# Reading an antibody interface, swap by swap, on a YHS domain protein

The target is a YHS domain protein from Alphaproteobacteria, possibly one domain of a longer chain: MDARRMDMLLTRRVLIASGAAALLARPVMADEPRWYQNRAYAADGADVVAYFGLEPGANGVAGSDKFVTEWNGAKWRFSSAENQAAFEANPQKYAPAFGGYCAWAVSQGYTAHGDKDAWTVHQGRLYPNYNKSVRQRWLGDVPGNVSKGEANWPTVLGG

The starting binder is an antibody Fv with heavy and light chains: VH: EVQLVQSGAEVKKPGESLKISCKGSGYILKGILIGWVRQMPGKGLEWMGIIDLSDGDTRYSPSFQGQVTISADKSITTAYLQWSSLKASDTAMYYCARRRGEIAPLPYDLWGQGTLVTVSS VL: DIVMTQTPLSSPVTLGQPASISCRSSQSLVNKNGNTLLSWLQQRPGQPPRLLIYEVDYHHNGVPDRFSGSGAGTDFTLKISRVEAEDVGVYYCMQLLKDPSTFGGGTKVEIK

Backbone model:
Amino acid sequence: MDARRMDMLLTRRVLIASGAAALLARPVMADEPRWYQNRAYAADGADVVAYFGLEPGANGVAGSDKFVTEWNGAKWRFSSAENQAAFEANPQKYAPAFGGYCAWAVSQGYTAHGDKDAWTVHQGRLYPNYNKSVRQRWLGDVPGNVSKGEANWPTVLGG
Amino acid sequence: EVQLVQSGAEVKKPGESLKISCKGSGYILKGILIGWVRQMPGKGLEWMGIIDLSDGDTRYSPSFQGQVTISADKSITTAYLQWSSLKASDTAMYYCARRRGEIAPLPYDLWGQGTLVTVSS
Amino acid sequence: DIVMTQTPLSSPVTLGQPASISCRSSQSLVNKNGNTLLSWLQQRPGQPPRLLIYEVDYHHNGVPDRFSGSGAGTDFTLKISRVEAEDVGVYYCMQLLKDPSTFGGGTKVEIK
Repeated sequence: MDARRMDMLLTRRVLIASGAAALLARPVMADEPRWYQNRAYAADGADVVAYFGLEPGANGVAGSDKFVTEWNGAKWRFSSAENQAAFEANPQKYAPAFGGYCAWAVSQGYTAHGDKDAWTVHQGRLYPNYNKSVRQRWLGDVPGNVSKGEANWPTVLGG
Repeated sequence: EVQLVQSGAEVKKPGESLKISCKGSGYILKGILIGWVRQMPGKGLEWMGIIDLSDGDTRYSPSFQGQVTISADKSITTAYLQWSSLKASDTAMYYCARRRGEIAPLPYDLWGQGTLVTVSS
Repeated sequence: DIVMTQTPLSSPVTLGQPASISCRSSQSLVNKNGNTLLSWLQQRPGQPPRLLIYEVDYHHNGVPDRFSGSGAGTDFTLKISRVEAEDVGVYYCMQLLKDPSTFGGGTKVEIK
């Protein structure tokens, strides 16, 4: 029944014809969504494409209900048709690291929300944080915090 | 999956001791604190205290200081709530709840199923 | 201790109608980092409490959009835009700024 699944591709399903035979590759059953969502939108409702043209420290750009794309189990909104098209052409380029959860929290082994206005683009990836104060802490050791976050992801989602 | 699983219901007499447990299972996170909350029959929620599983640091509500002991066994990710001598007024549902993060806090995001303690002659 | 005062005590509501629950704290719930440490819990009949909203207006995972939180300082509100049968239960506000953490007295939402 619980067909959660899924980033692993395998999640099969499996099952398929013979229930017992599918047990060799167990899907990860997460307690929390793959993508942090606030009020029905991934990334705290921000236009994730816009970040890649913003100066460090600027607030994020809220998306609009006029430009919405469903992708990878979440709804994404954008501030323009141009940004929507850019995301649709290459969503992995713009989607936030760690599901859009706070990168500091993930580095510490738990999840917390990511704030639209607390973000960093580092080596081409978007990293949200809980708030601007937590962002300053995360910036204190970006390579270390990214590495710890990668070690905890996606296990940190539970299950 | 991540869960807090509490020990089963207890029926006790006044004067008896009791220790109930709250065990975390699934992925175990750093910085986990476990709080204990009492709910007397038909009443609201009362915070009793909290323990940091990493070092055993424990804080109590003044109303419960000296009335109960909160402890933990980090090696099995378990917190405990103890009475040395139960009273009939201890009859209540007891919940444990997880608090995560001090820097990016997510308070009491996971609750145990509760342990009903009945103390009667 | 920070006193949390909830109103109303009981909120009988027709299905599909809104509900609004108020919570007032005896002092500001804002910490030194600018976080406002006010949460809302739901306790359905026979179940443990469940986190709905934290830091005034952030949804915990899986909480439906019909729930919303608002407020600042000492005055906070939980709203349910259209009450459904599964929303029956008792709602508590809770502060985590200072020990002991304290709860409001609860608001029972029920279908009339």

Residues are numbered sequentially along each chain, without an antibody numbering scheme. All structures and binding effects here are computed, not measured.

The site consists mostly of loops. The third heavy-chain loop, CDR-H3, lies against target Trp104, Tyr110 and Tyr130 and reaches a helix carrying Val134 and Arg137. The light chain shares target Tyr130 and also meets Pro33, Arg39, His113 and Asn131. Each candidate is compared with the baseline, meaning the best design so far.

## 1. Heavy D109Q

Can heavy D109Q be regarded as beneficial for engaging the target? Yes, it is predicted to help.

Heavy Asp109, in CDR-H3, holds a negative charge close to another on target Glu32. Neutral glutamine hydrogen-bonds to that glutamate, plausibly turning repulsion into attraction. The pose also shifts: heavy Arg100 gives up its salt bridge to target Glu32 and bonds to the backbone of target Gly109 and Gly159, while heavy Arg98 also reaches Gly159. This candidate becomes the baseline.

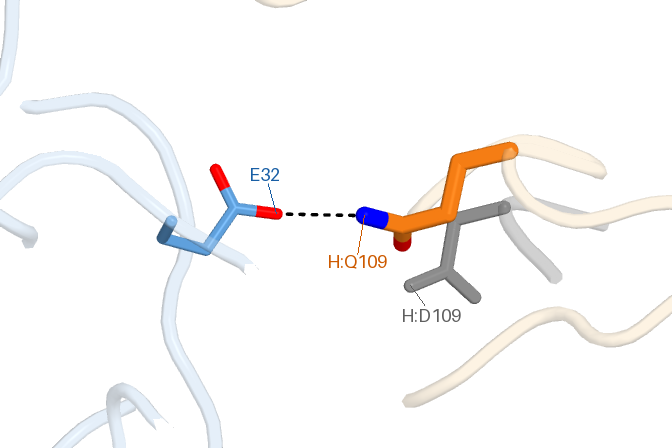
Heavy D109Q beside target Glu32, with the old side chain in gray, the new one in orange and the target in blue. The close-ups each come from a single predicted structure, whose polar contacts are dashed; only those that persist from model to model count as bonds in the text.

## 2. Heavy R98W and light Y54F

If heavy R98W and light Y54F were the only differences from the baseline, would binding stay the same? No, it is predicted to fall sharply.

In the baseline, heavy Arg98 in CDR-H3 bonds to the backbone of target Gly159, and light framework Tyr54 rests against target His113 and hydrogen-bonds to it. The swaps remove the groups likely to make those bonds. However, the candidate cannot be placed reliably on the target, so its contacts are unknown, and neither swap can be blamed alone.

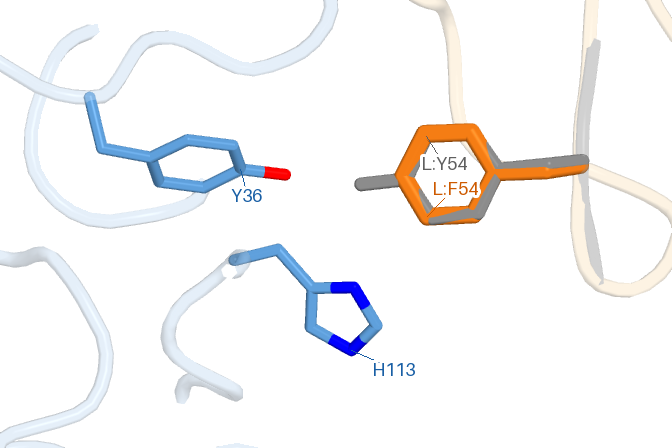
Light Y54F with target Tyr36 and His113, the candidate laid onto the earlier design's pose.

## 3. Heavy R100Y and A104W

Is a candidate with heavy R100Y and A104W likely to gain or lose affinity? It is predicted to lose a great deal.

Tyrosine at heavy 100 still touches target Tyr110 but lacks arginine's bonds to the target backbone. Tryptophan at heavy 104 reaches target Trp104, Tyr130 and Val134, but alanine's backbone bond to target Tyr110 disappears as the pose shifts. Together, the added rings seem a poor trade for those hydrogen bonds.

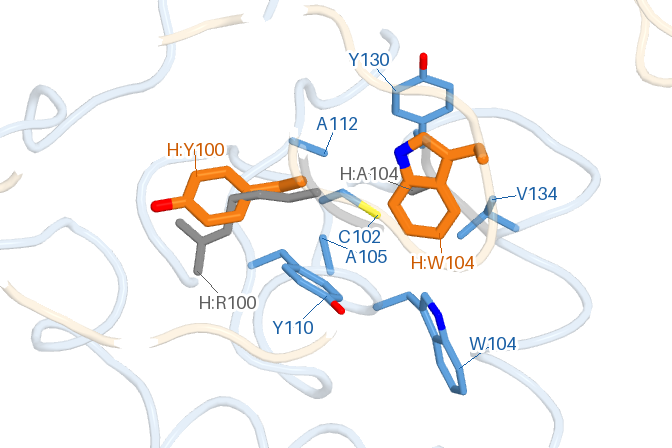
Heavy A104W and R100Y among target residues including Trp104, Tyr110, Tyr130 and Val134.

## 4. Heavy E102D

Does heavy E102D count as a helpful swap? No, modelled binding gets worse.

Heavy Glu102 in CDR-H3 only grazes target Tyr110. The shorter aspartate keeps the charge, settles against that tyrosine and hydrogen-bonds to it. These contacts look favorable and do not explain the decline.

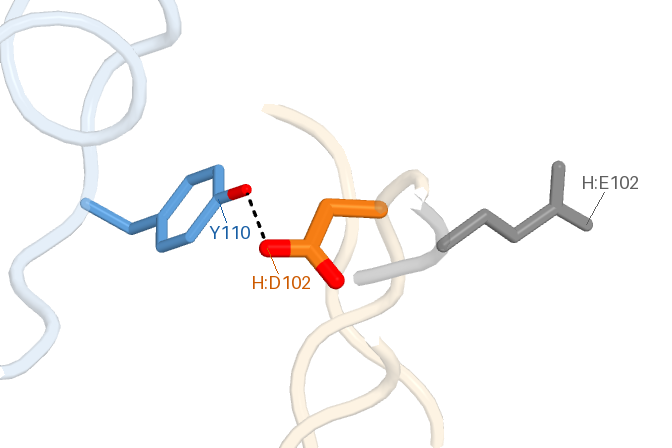
Heavy E102D next to target Tyr110.

## 5. Heavy L106W

With heavy L106W as the only change, would binding hold steady? No, the prediction is a steep drop.

Heavy Leu106 in CDR-H3 nestles against target Tyr110 and Ala112, and tryptophan keeps only the Ala112 contact. The pose moves, separating heavy Ile103 from target Arg137 and breaking the backbone bond from heavy Ala104 to target Tyr110. The double ring is probably too large for this spot.

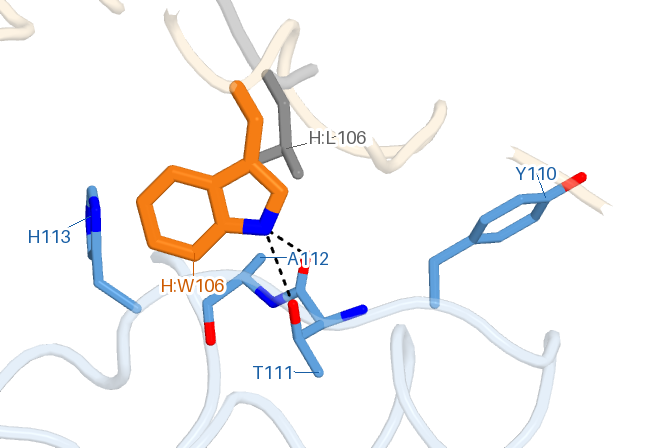
Heavy L106W with target Tyr110, Thr111, Ala112 and His113.

## 6. Heavy G26S and I103H

Should heavy G26S with I103H be expected to raise or lower affinity? The pair lowers predicted affinity.

Heavy Gly26 in CDR-H1 scarcely reaches target Gly158, whereas serine bonds to the backbone of target Gly159. Histidine at heavy 103 retains isoleucine's contacts with target Trp104 and Arg137 and adds a hydrogen bond to the latter. Meanwhile, heavy Arg100, Ala104 and Pro105 lose hydrogen bonds to the target, which may outweigh the local gains.

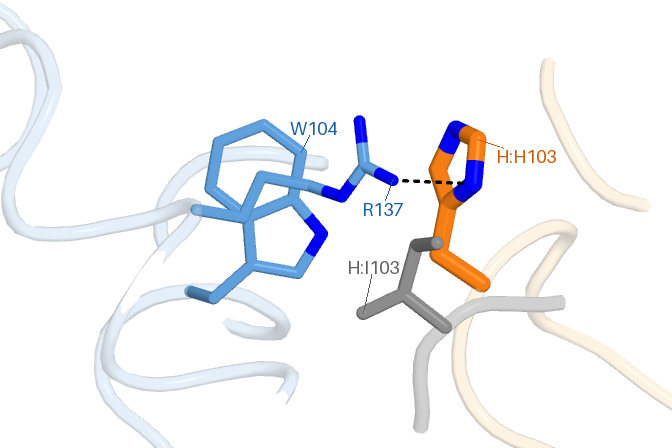
Heavy I103H with target Trp104 and Arg137, the old binder laid onto the new pose.

## 7. Light N33K

Can light N33K be called beneficial? No, it is predicted to be strongly detrimental.

Light Asn33 in CDR-L1 brushes target Asn131 and Ser133, and lysine makes fuller contact with Ser133. That alone does not account for the loss. Charge might, since this stretch of the target also carries Lys132, Arg135 and Arg137, which could repel another positive group.

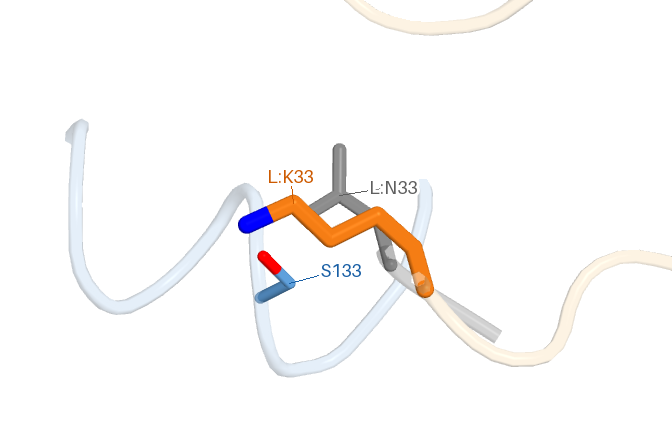
Light N33K beside target Ser133.

## 8. Heavy P105I

Would binding be unchanged if heavy P105I were the sole difference? No, computed binding is much weaker.

Heavy Pro105 lies against target Tyr130 and bonds to it through the backbone. Isoleucine keeps the contact but loses the bond, and in the shifted pose heavy Ala104 lets go of target Tyr110 and Tyr130. Proline restricts backbone rotation, so it may hold CDR-H3 in a shape that fits these tyrosines.

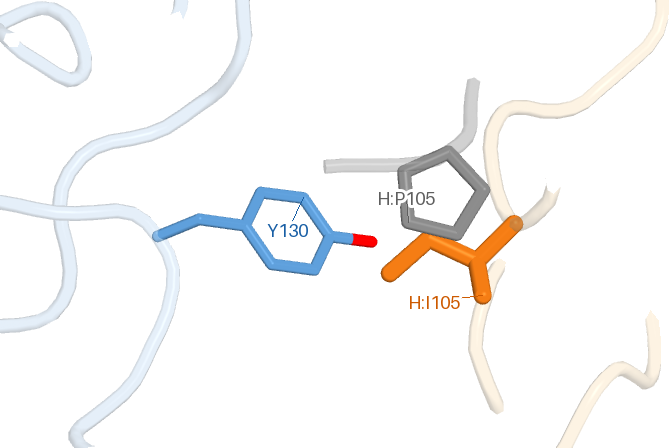
Heavy P105I against target Tyr130.

## 9. Heavy G101R

Is heavy G101R likely to add affinity or cost it? It is predicted to cost a lot.

Heavy Gly101 makes only glancing contact with target Tyr110, and arginine finds no lasting partner. The pose shifts, and heavy Arg98 and Arg100 lose their bonds to the target backbone. CDR-H3 may need glycine's small size or conformational freedom here.

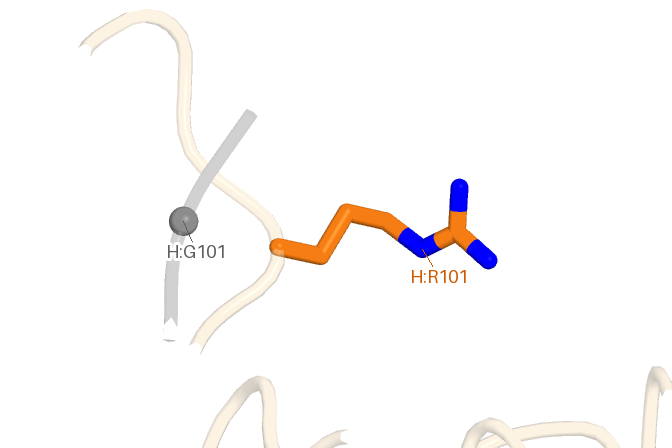
Heavy G101R, the old binder laid onto the new pose, with no target residue close enough to draw.

## 10. Heavy L106I

Does heavy L106I benefit engagement of the target? No, it makes about no difference to predicted binding.

Isoleucine matches leucine in size and hydrophobicity, and it touches the same target residues, Tyr110 and Ala112. The position appears to tolerate different branching. The baseline keeps leucine.

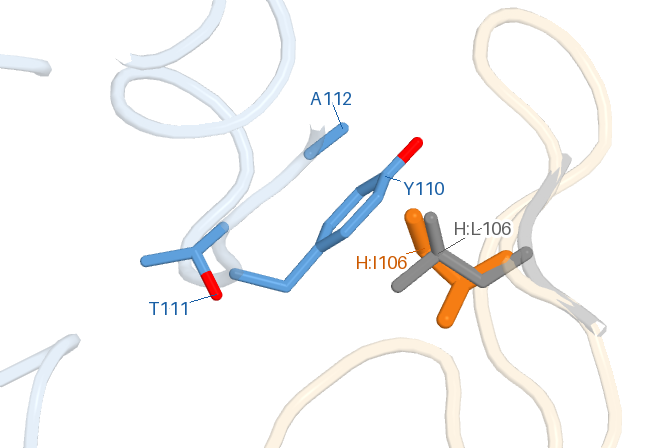
Heavy L106I with target Tyr110, Thr111 and Ala112.

## 11. Light N33D

If only light N33D were changed, would binding remain the same? No, it is predicted to increase.

Where asparagine skims the surface, aspartate rests on target Ser133. Lysine does too, with the opposite outcome, which suggests that negative charge suits this basic stretch. Elsewhere, light Asp57 gains a salt bridge to target Arg39 and light Asn35 meets target Tyr130, although heavy Pro105 loses its backbone bond to that tyrosine. The swap joins heavy D109Q in the baseline.

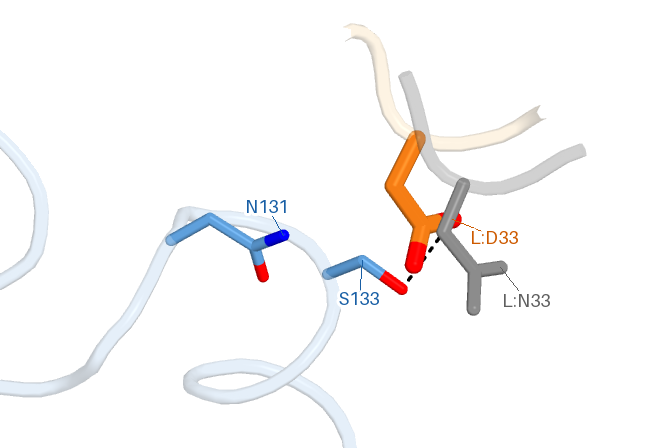
Light N33D beside target Asn131 and Ser133.

## 12. Heavy L106I and light D57I

Is affinity likely to rise or fall with heavy L106I and light D57I? It is expected to fall.

Isoleucine at heavy 106 again preserves the contacts with target Tyr110 and Ala112. In CDR-L2, light Asp57 holds target Arg39 through a salt bridge and a backbone hydrogen bond, while its replacement makes no stable contact. Since L106I alone is neutral on the previous baseline, the light-chain swap is the likelier cause.

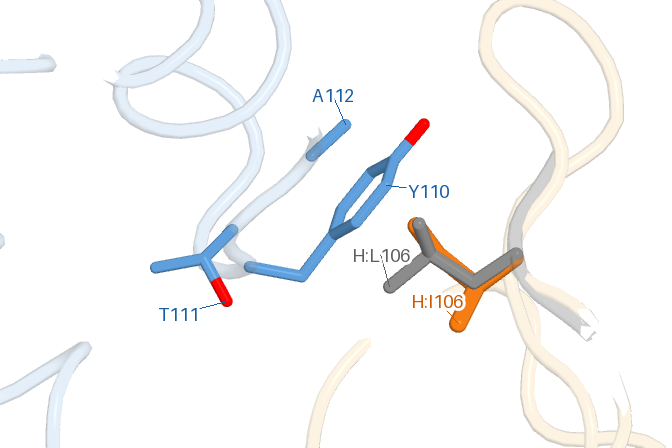
Heavy L106I alongside target Tyr110, Thr111 and Ala112.

## 13. Heavy I103P and light D57R

Can heavy I103P with light D57R be considered beneficial? Yes, modelled binding improves.

Proline keeps isoleucine's contacts with target Trp104 and Arg137 and adds a backbone bond to target Tyr110, perhaps by reshaping the loop. At light 57, reversing the charge exchanges the salt bridge with target Arg39 for one with target Asp44. In the shifted pose, heavy Ala104 reaches target Trp104 and Val134, while heavy Arg98 and Arg100 release target Gly159. Neither swap is tested alone, and both enter the baseline.

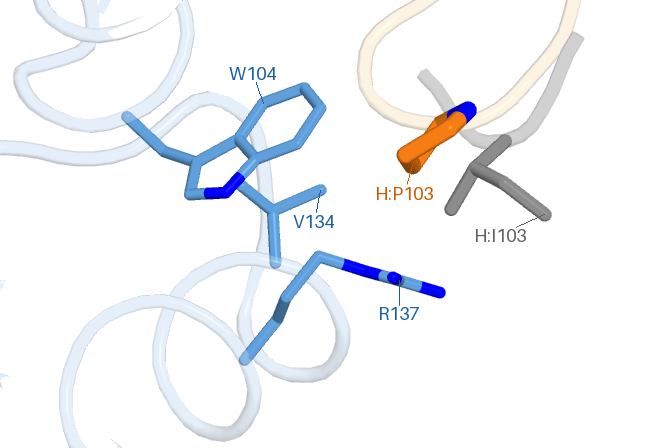
Heavy I103P with target Trp104, Val134 and Arg137, the old binder laid onto the new pose.

## 14. Heavy R100K and L106S

Would binding stay level with heavy R100K and L106S as the only differences? No, a large decrease is predicted.

Heavy Arg100 and Leu106 both lean on target Tyr110, with the leucine also covering target Ala112. Neither replacement keeps a consistent hold, and the pose shifts, pulling heavy Pro103 off target Trp104. Lysine lacks arginine's flat head group and serine lacks leucine's greasy bulk, so either could contribute. The baseline stands.

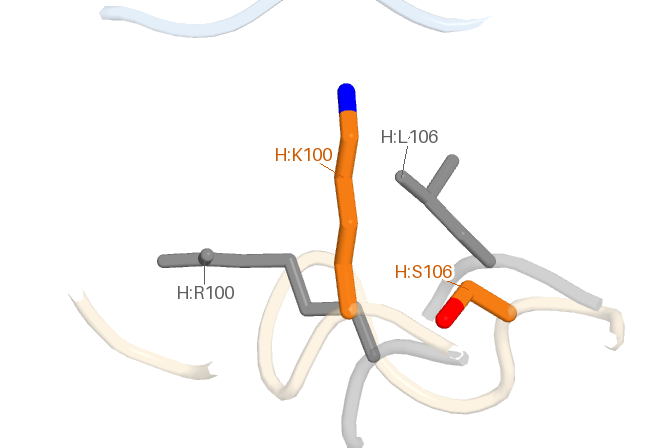
Heavy R100K and L106S, the old binder laid onto the new pose, with no target residue near enough to draw.

## What this target wants from a binder

The best design is candidate 13, which carries heavy I103P and D109Q with light N33D and D57R. Its predicted binding is far better than the start's, and its interface is modelled with confidence.

Its sequence is: VH: EVQLVQSGAEVKKPGESLKISCKGSGYILKGILIGWVRQMPGKGLEWMGIIDLSDGDTRYSPSFQGQVTISADKSITTAYLQWSSLKASDTAMYYCARRRGEPAPLPYQLWGQGTLVTVSS VL: DIVMTQTPLSSPVTLGQPASISCRSSQSLVNKDGNTLLSWLQQRPGQPPRLLIYEVRYHHNGVPDRFSGSGAGTDFTLKISRVEAEDVGVYYCMQLLKDPSTFGGGTKVEIK

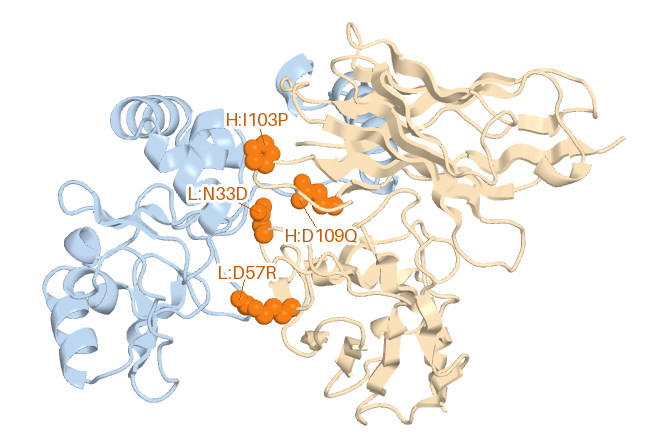
The whole final complex, with the target in pale blue, the binder in pale orange and side chains that differ from the start as orange spheres.

The predictions favor a CDR-H3 fitted closely to target Trp104, Tyr110 and Tyr130. Single swaps support glycine at heavy 101, glutamate over aspartate at 102, proline at 105, and leucine or isoleucine at 106. Heavy Arg100, Pro103 and Ala104 also carry this patch, though their evidence comes from paired swaps. At heavy 109, neutral glutamine is favored over aspartate, and in the final pose it rests on target Met29.

On the light chain, the predictions favor aspartate at 33 and a side chain at 57 that can form a salt bridge, with arginine in the best design. That design also keeps hydrogen bonds from light Asn35, Tyr54 and Glu55 to target Asn131, His113 and Tyr130, respectively.

They argue against extra bulk in CDR-H3 and against placing like charges together. A new local contact is not enough to raise predicted affinity, especially when neighboring backbone hydrogen bonds are lost along the way.